# Side-chain swaps in a minibinder against a HotDog ACOT-type protein

An arginine stood out at this site, a long, charged side chain on a strand beside a short loop and a hydrophobic patch. It belonged to our target, a HotDog ACOT-type domain-containing protein from Acidobacteriota.

The target: MLISREMVLNMDIALNEAMFGGDMMARMDKVAGITASLMSRNRRFLTLKVSELCFHSPVRAGEIIEFFATIARQGNTSMTLQINVQVYEPVSDLRRDVTSGEFVMVAVDEALRPEPILWKPDMVQAAAGTHDGPPGLRADRS

The starting minibinder, 63 residues long: SAAESFAKVLATESGREIVRALFRDPADDPAFREMMINALREIAKNGTPKQRENARKVLAEVQ

Co-folded model of the target and the binder:
Amino acid sequence: MLISREMVLNMDIALNEAMFGGDMMARMDKVAGITASLMSRNRRFLTLKVSELCFHSPVRAGEIIEFFATIARQGNTSMTLQINVQVYEPVSDLRRDVTSGEFVMVAVDEALRPEPILWKPDMVQAAAGTHDGPPGLRADRS
Amino acid sequence: SAAESFAKVLATESGREIVRALFRDPADDPAFREMMINALREIAKNGTPKQRENARKVLAEVQ
């Protein structure tokens, strides 16, 4: 499920080279939070990063970063999300993988105590990628 | 890694409570519980002295 897109700017790459490190992780963390909020009626989540797989390639200015999410696990108070990051090159209309990671999201109340997730069934099904498994992120619509 | 991420979360009392609550979730599958236990055991064995202490505190409460 596509969650967000953003344009890569010269400032993102040339000034600090942080796109592959802390800046990319901060963006993936934000996408995990957005995904958890789209999948449920809960107001607040805390994030645990579980794993990261890096494919390595420089991200260049003028390219578009796309963030996709899949629900890998549904618990009572938590979910595991897989976030996949691709670059879309608009001139060629092609995509390449950049990185992926797994995030455990814990639904919490104002006192930071875990609480049950109030799932939105239709959104959860869209993020599960269907019964066919990962469908190349379901780019194909009939 | 899982162990590195859990070690950072376990550094605060709030983070330790979150991890304890994950173990108390009755709907979680055994594979998820095993992943968490293995991450905590790795920290308890290979972490810094503070990380080991924090991981051992949580392990004692969930096993």

Every structure and binding effect here was predicted by computation, and none was measured.

At the start, binder Val9, Ile18, Leu22 and Met35 covered the target's Leu46, Leu48, Val50 and Val106, while binder Phe32 reached that arginine, Arg73. Each variant was made from, and compared with, the best design so far, the incumbent.

## Phe32→Ile

The Phe32→Ile variant was predicted to bind far worse. The ring had rested against target Arg73 and Val104, and with isoleucine no reliable pose emerged. Perhaps the smaller, branched side chain could not fill that space.

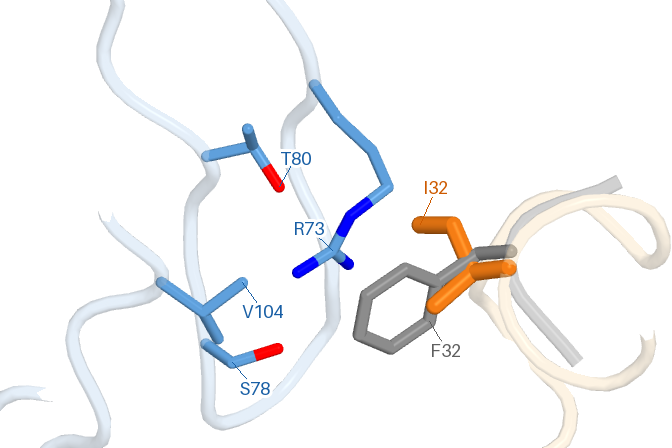
Phe32→Ile overlaid on the earlier pose near target Arg73 and Val104, with the old side chain gray, the new one orange and target residues blue. Only one of the repeated predictions is pictured each time, with dashes for its possible hydrogen bonds; the discussion ignores those that don't recur across predictions.

## Ile18→Asp

Given Ile18→Asp, the variant was expected to fall far short of the incumbent. Isoleucine had covered target Leu46 and Val106. Aspartate left the binder's placement uncertain, plausibly because burying a charge there was costly.

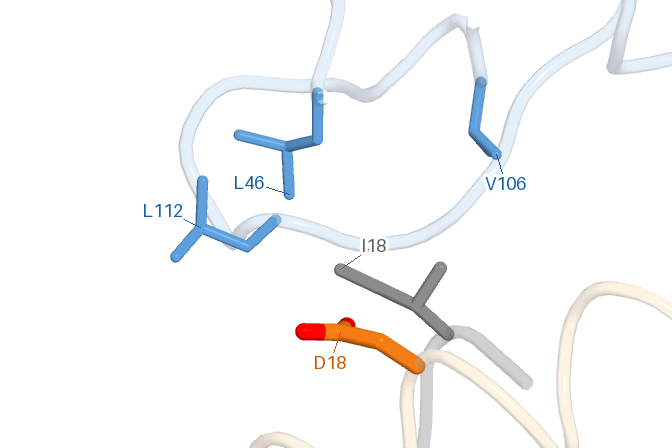
Ile18→Asp overlaid on the earlier pose, beside target Leu46, Val106 and Leu112.

## Pro26→His

For Pro26→His, the computed verdict was strongly beneficial. Proline had made no lasting contact, whereas histidine lay against target Arg73, which binder Phe32 released. Binder Ser14 also gained contact with target Leu112 and Arg113, and binder Glu17 with Arg113. Either the new packing or relieving helix 2 of a proline may have helped. This became the incumbent.

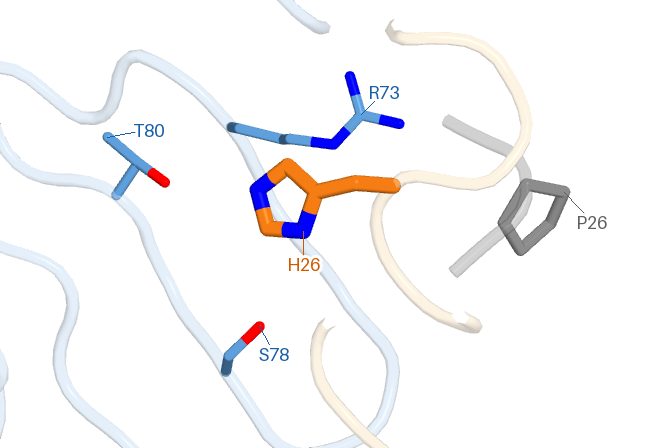
Pro26→His near target Arg73, with the old binder overlaid on the new pose.

## Glu17→Tyr, Ile18→Trp and Asp29→Val

The complex bearing Glu17→Tyr, Ile18→Trp and Asp29→Val was modelled as much looser. Glu17 had formed a salt bridge with target Arg113, Ile18 had met target Val106, Val108 and Pro114, and Asp29 had only grazed Arg73. No convincing pose remained. Lost charge pairing or an oversized tryptophan could have been responsible.

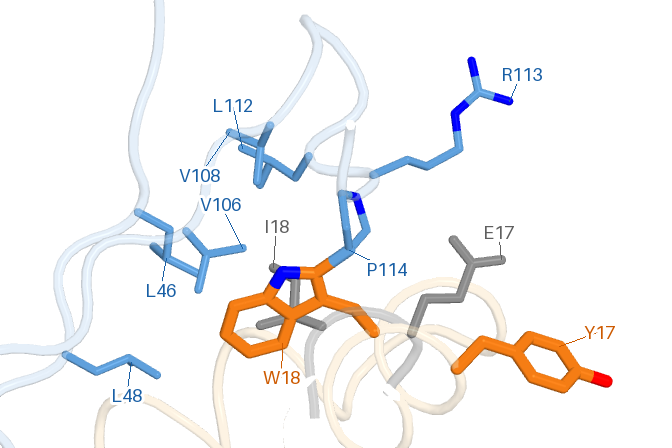
Ile18→Trp and Glu17→Tyr near target Val106, Arg113 and Pro114.

## Ile18→Val, Ala21→Arg and Asp29→Leu

Next came Ile18→Val, Ala21→Arg and Asp29→Leu, and predicted binding declined steeply. Ile18 and Ala21 had both leaned on target Pro114, and now the binder could not be placed reliably. Valine may have left a gap, or arginine crowded the surface, but no swap was tested alone.

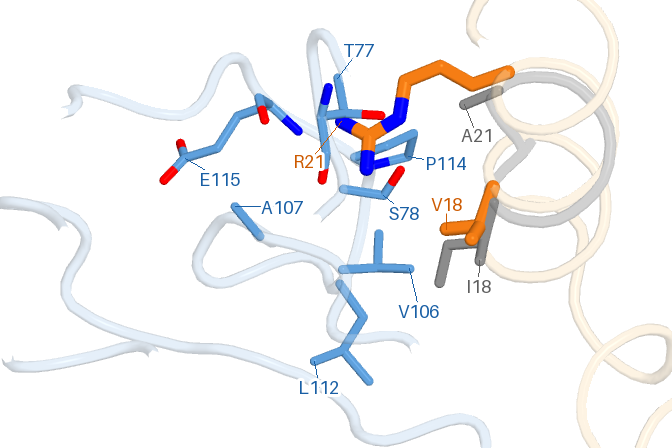
Ile18→Val and Ala21→Arg overlaid on the earlier pose, near target Val106 and Pro114.

## His26→Phe, Asn54→Arg and Ala60→Lys

The variant with His26→Phe, Asn54→Arg and Ala60→Lys was predicted to bind worse. Phenylalanine still touched target Arg73, and the two helix 4 positions had no stable target contact before or after. The contacts did not explain the loss.

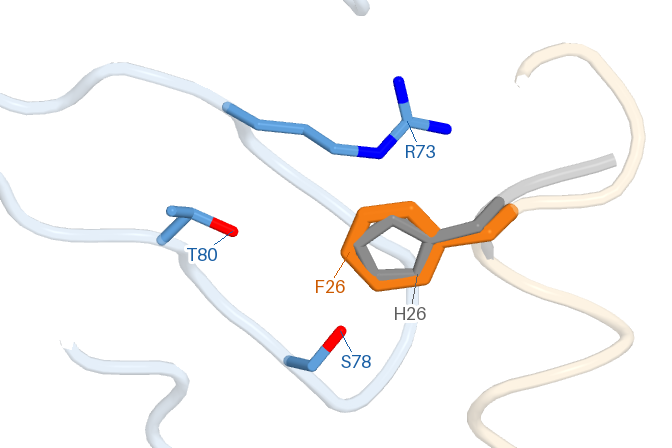
His26→Phe beside target Arg73, Ser78 and Thr80.

## Asp25→Leu

With Asp25→Leu, expected binding fell far below the incumbent's. Consider what this aspartate had been doing: it hydrogen-bonded to the backbone of target Asn76, Thr77 and Ser78, and to the hydroxyls of the last two. Leucine's side chain could make none of those bonds, which probably explained the lack of a dependable pose.

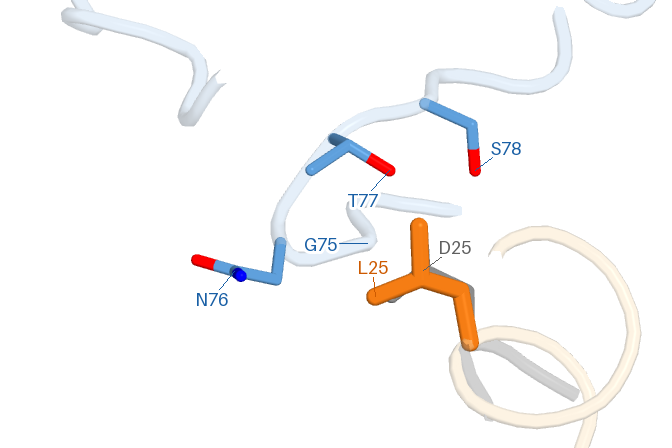
Asp25→Leu overlaid on the earlier pose, beside target Gly75 through Ser78.

## Asp25→Ser and Asp28→Ser

For Asp25→Ser with Asp28→Ser, the computed verdict was severely detrimental. The pair removed both the carboxylate at that target loop and Asp28's salt bridge to target Arg73, and no clear pose survived. Serine, though polar, may have lacked the reach and charge.

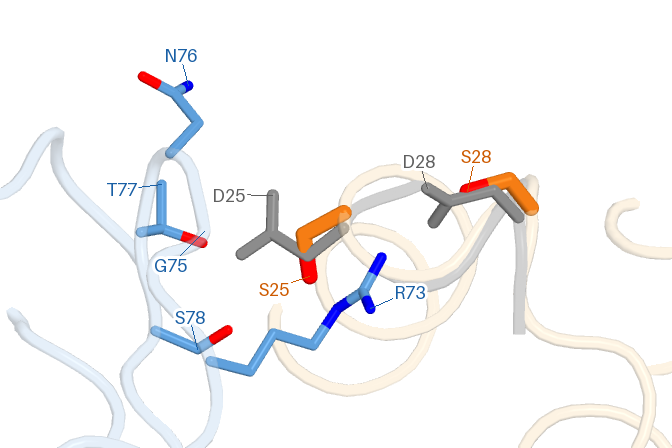
Asp25→Ser and Asp28→Ser overlaid on the earlier pose, near target Arg73 and Gly75 through Ser78.

## Leu22→Met

The Leu22→Met complex was predicted to be far looser. Leucine had sat against target Val106, and even this mild swap left the docking unresolved. That suggested that leucine's branched shape mattered as well as its greasiness.

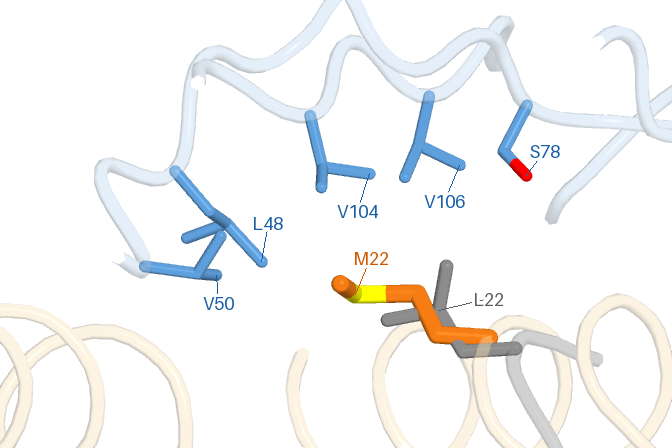
Leu22→Met near target Leu48, Val104 and Val106.

## Glu17→Arg and His26→Pro

The binder then received Glu17→Arg and His26→Pro, and modelled binding declined. In a shifted pose, Arg17 hydrogen-bonded to the backbone of target Ala111 but put a positive charge near Arg113, in place of the salt bridge. Proline gave up histidine's contact with target Arg73. Since proline had already fared worse here, repulsion could not take all the blame.

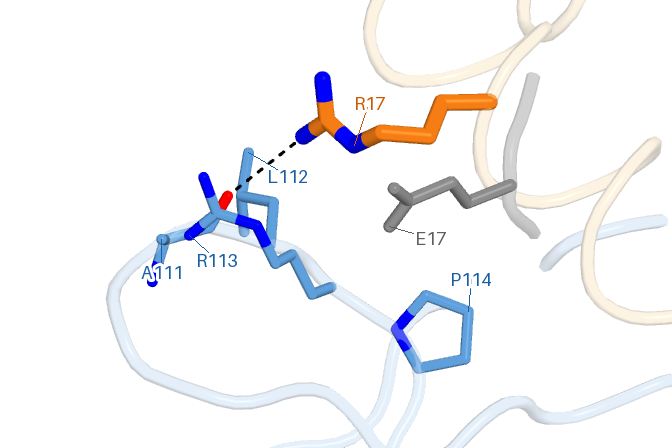
Glu17→Arg beside target Ala111 and Arg113.

## Val9→Phe and His26→Glu

Given Val9→Phe and His26→Glu, the variant was expected to surpass the incumbent. Valine had only brushed target Leu48, while phenylalanine packed against it. Glu26 formed a salt bridge with target Arg73 and hydrogen-bonded to the backbone of Asn76 through Ser78, as Asp25 had in the incumbent.

The binder shifted, bringing its Ala2 to target Ser51 and Glu52 and losing packing at Leu112 and Arg113. Either swap could have driven the gain, and both were carried forward.

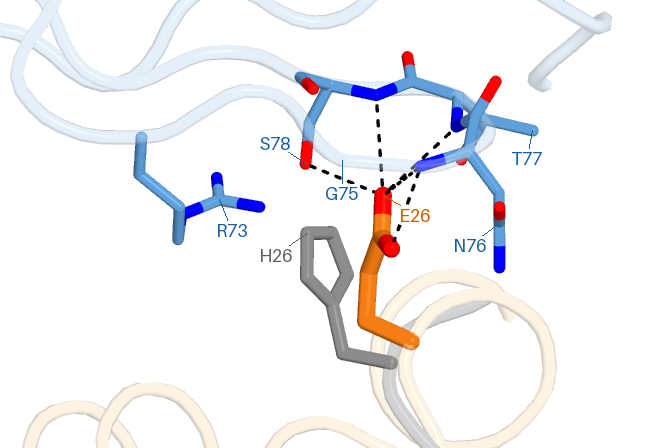
His26→Glu near target Arg73 and Gly75 through Ser78, with the old binder overlaid on the new pose.

## Phe6→Val, Thr12→Leu and Glu26→His

For Phe6→Val, Thr12→Leu and Glu26→His, the predicted verdict was beneficial. Leu12 reached target Leu112, where threonine had held no steady contact. Val6 kept little of phenylalanine's packing on target Leu48 and Val50, and His26 traded glutamate's polar bonds for packing on Arg73.

The pose moved again, and binder Ala2 and Ser5 hydrogen-bonded to the backbone of target Lys49. The new contacts may have outweighed those lost, though no single swap could be credited. This became the incumbent.

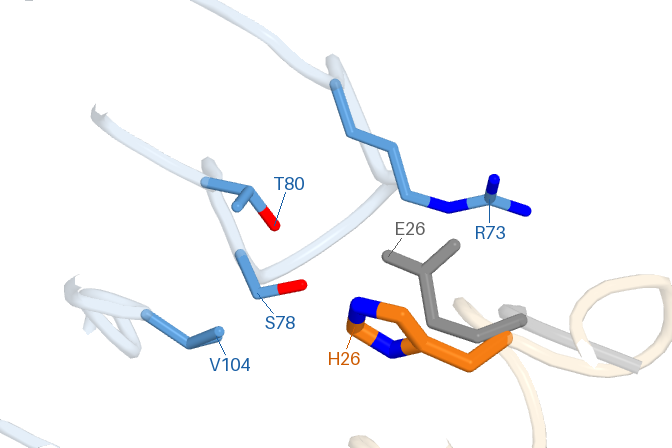
Glu26→His near target Arg73 and Ser78, with the old binder overlaid on the new pose.

## Phe9→Met and Glu17→Thr

The complex with Phe9→Met and Glu17→Thr was modelled as about equally tight. Methionine kept target Leu48 but lost Leu46 and Thr47, and threonine kept Pro114 but lost the Arg113 salt bridge. The contacts left it unclear why this cost so little. The incumbent stayed.

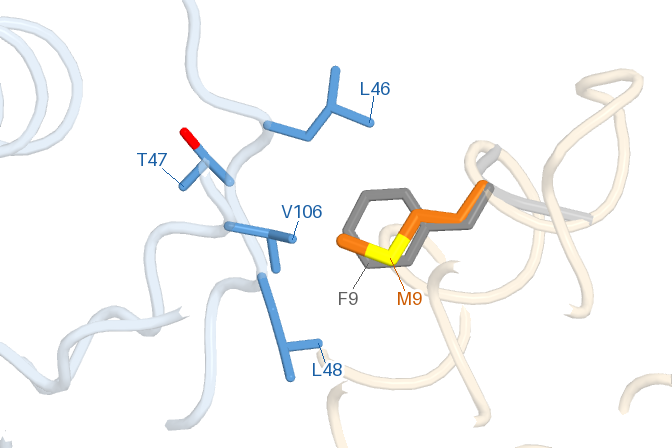
Phe9→Met beside target Leu46, Thr47 and Leu48.

## Phe9→Tyr and Ile18→Tyr

With Phe9→Tyr and Ile18→Tyr, the predicted outcome was a decline. Tyr9 gained a hydrogen bond to the backbone of target Thr47 but lost Leu48, while Tyr18 lost target Pro114. The hydrophobic patch may have accommodated the added bulk and hydroxyls poorly.

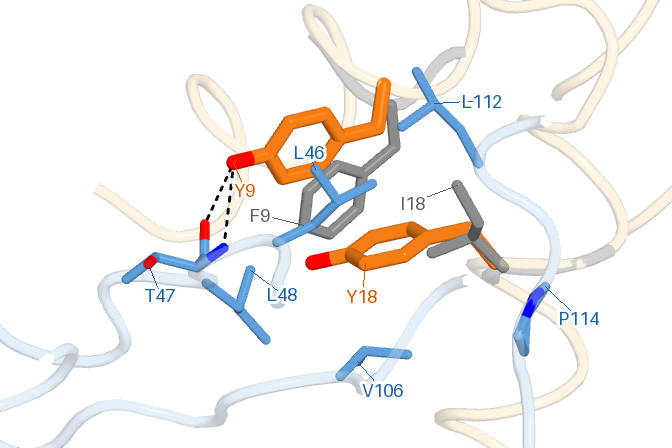
Ile18→Tyr and Phe9→Tyr near target Leu46, Thr47, Leu48 and Pro114.

## Ser14→Gln and Glu17→His

The variant with Ser14→Gln and Glu17→His was predicted to bind about equally. Gln14 packed against target Leu112 instead of hydrogen-bonding to its backbone, and His17 kept Pro114 without bridging to Arg113. Binder Leu22 picked up target Val104, perhaps in compensation. Neither swap was kept.

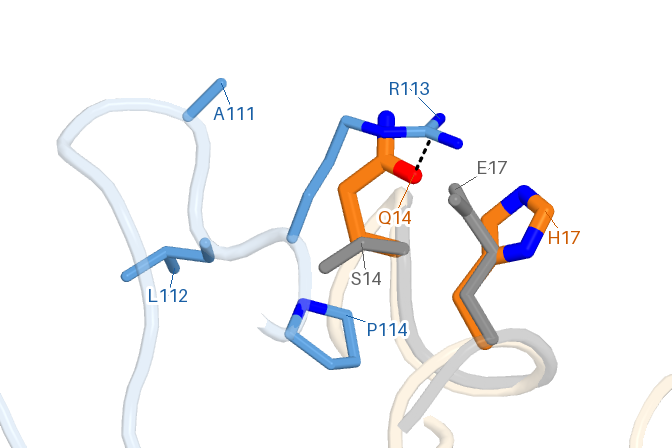
Ser14→Gln and Glu17→His beside target Leu112, Arg113 and Pro114.

## Arg16→Ile and Met35→Leu

Given Arg16→Ile and Met35→Leu, the variant was expected to roughly equal the incumbent, which stayed. Position 16 had no lasting target contact either way, and leucine apparently covered target Val50 much as methionine had.

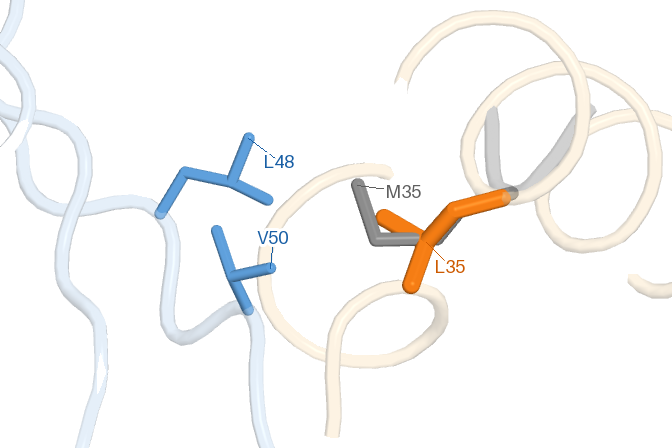
Met35→Leu beside target Leu48 and Val50.

## What this target wanted

The best design overall carried Phe6→Val, Val9→Phe, Thr12→Leu and Pro26→His. It was predicted to bind far better than the start, with a confidently modelled interface.

Its sequence: SAAESVAKFLALESGREIVRALFRDHADDPAFREMMINALREIAKNGTPKQRENARKVLAEVQ

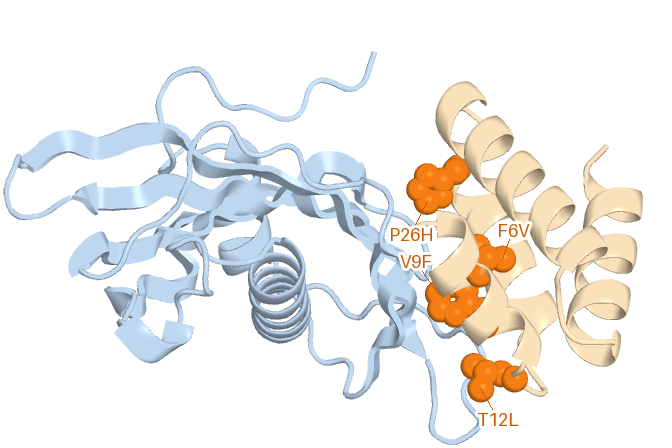
The final complex, with the target pale blue, the binder pale orange and side chains differing from the start as orange spheres.

So what should we take away? The predictions favored a binder carboxylate against target Asn76 through Ser78, supplied here by Asp25, with His26 and Asp28 attending target Arg73. Histidine over proline at 26 was the only gain isolated by a single swap.

Across the target's hydrophobic patch, they favored fitted nonpolar side chains: binder Phe9 on Leu46 and Leu48, Ile18 and Leu22 on Val106, Phe32 on Leu48, Leu12 on Leu112 and a small Ala21 on Pro114. Binder positions 14, 17 and 35 were more forgiving.

They argued against leucine at binder position 25, aspartate at 18, methionine at 22 and isoleucine at 32. Less certainly, because those swaps came in groups, they also disfavored large aromatics at 18 and a positive charge facing target Arg113.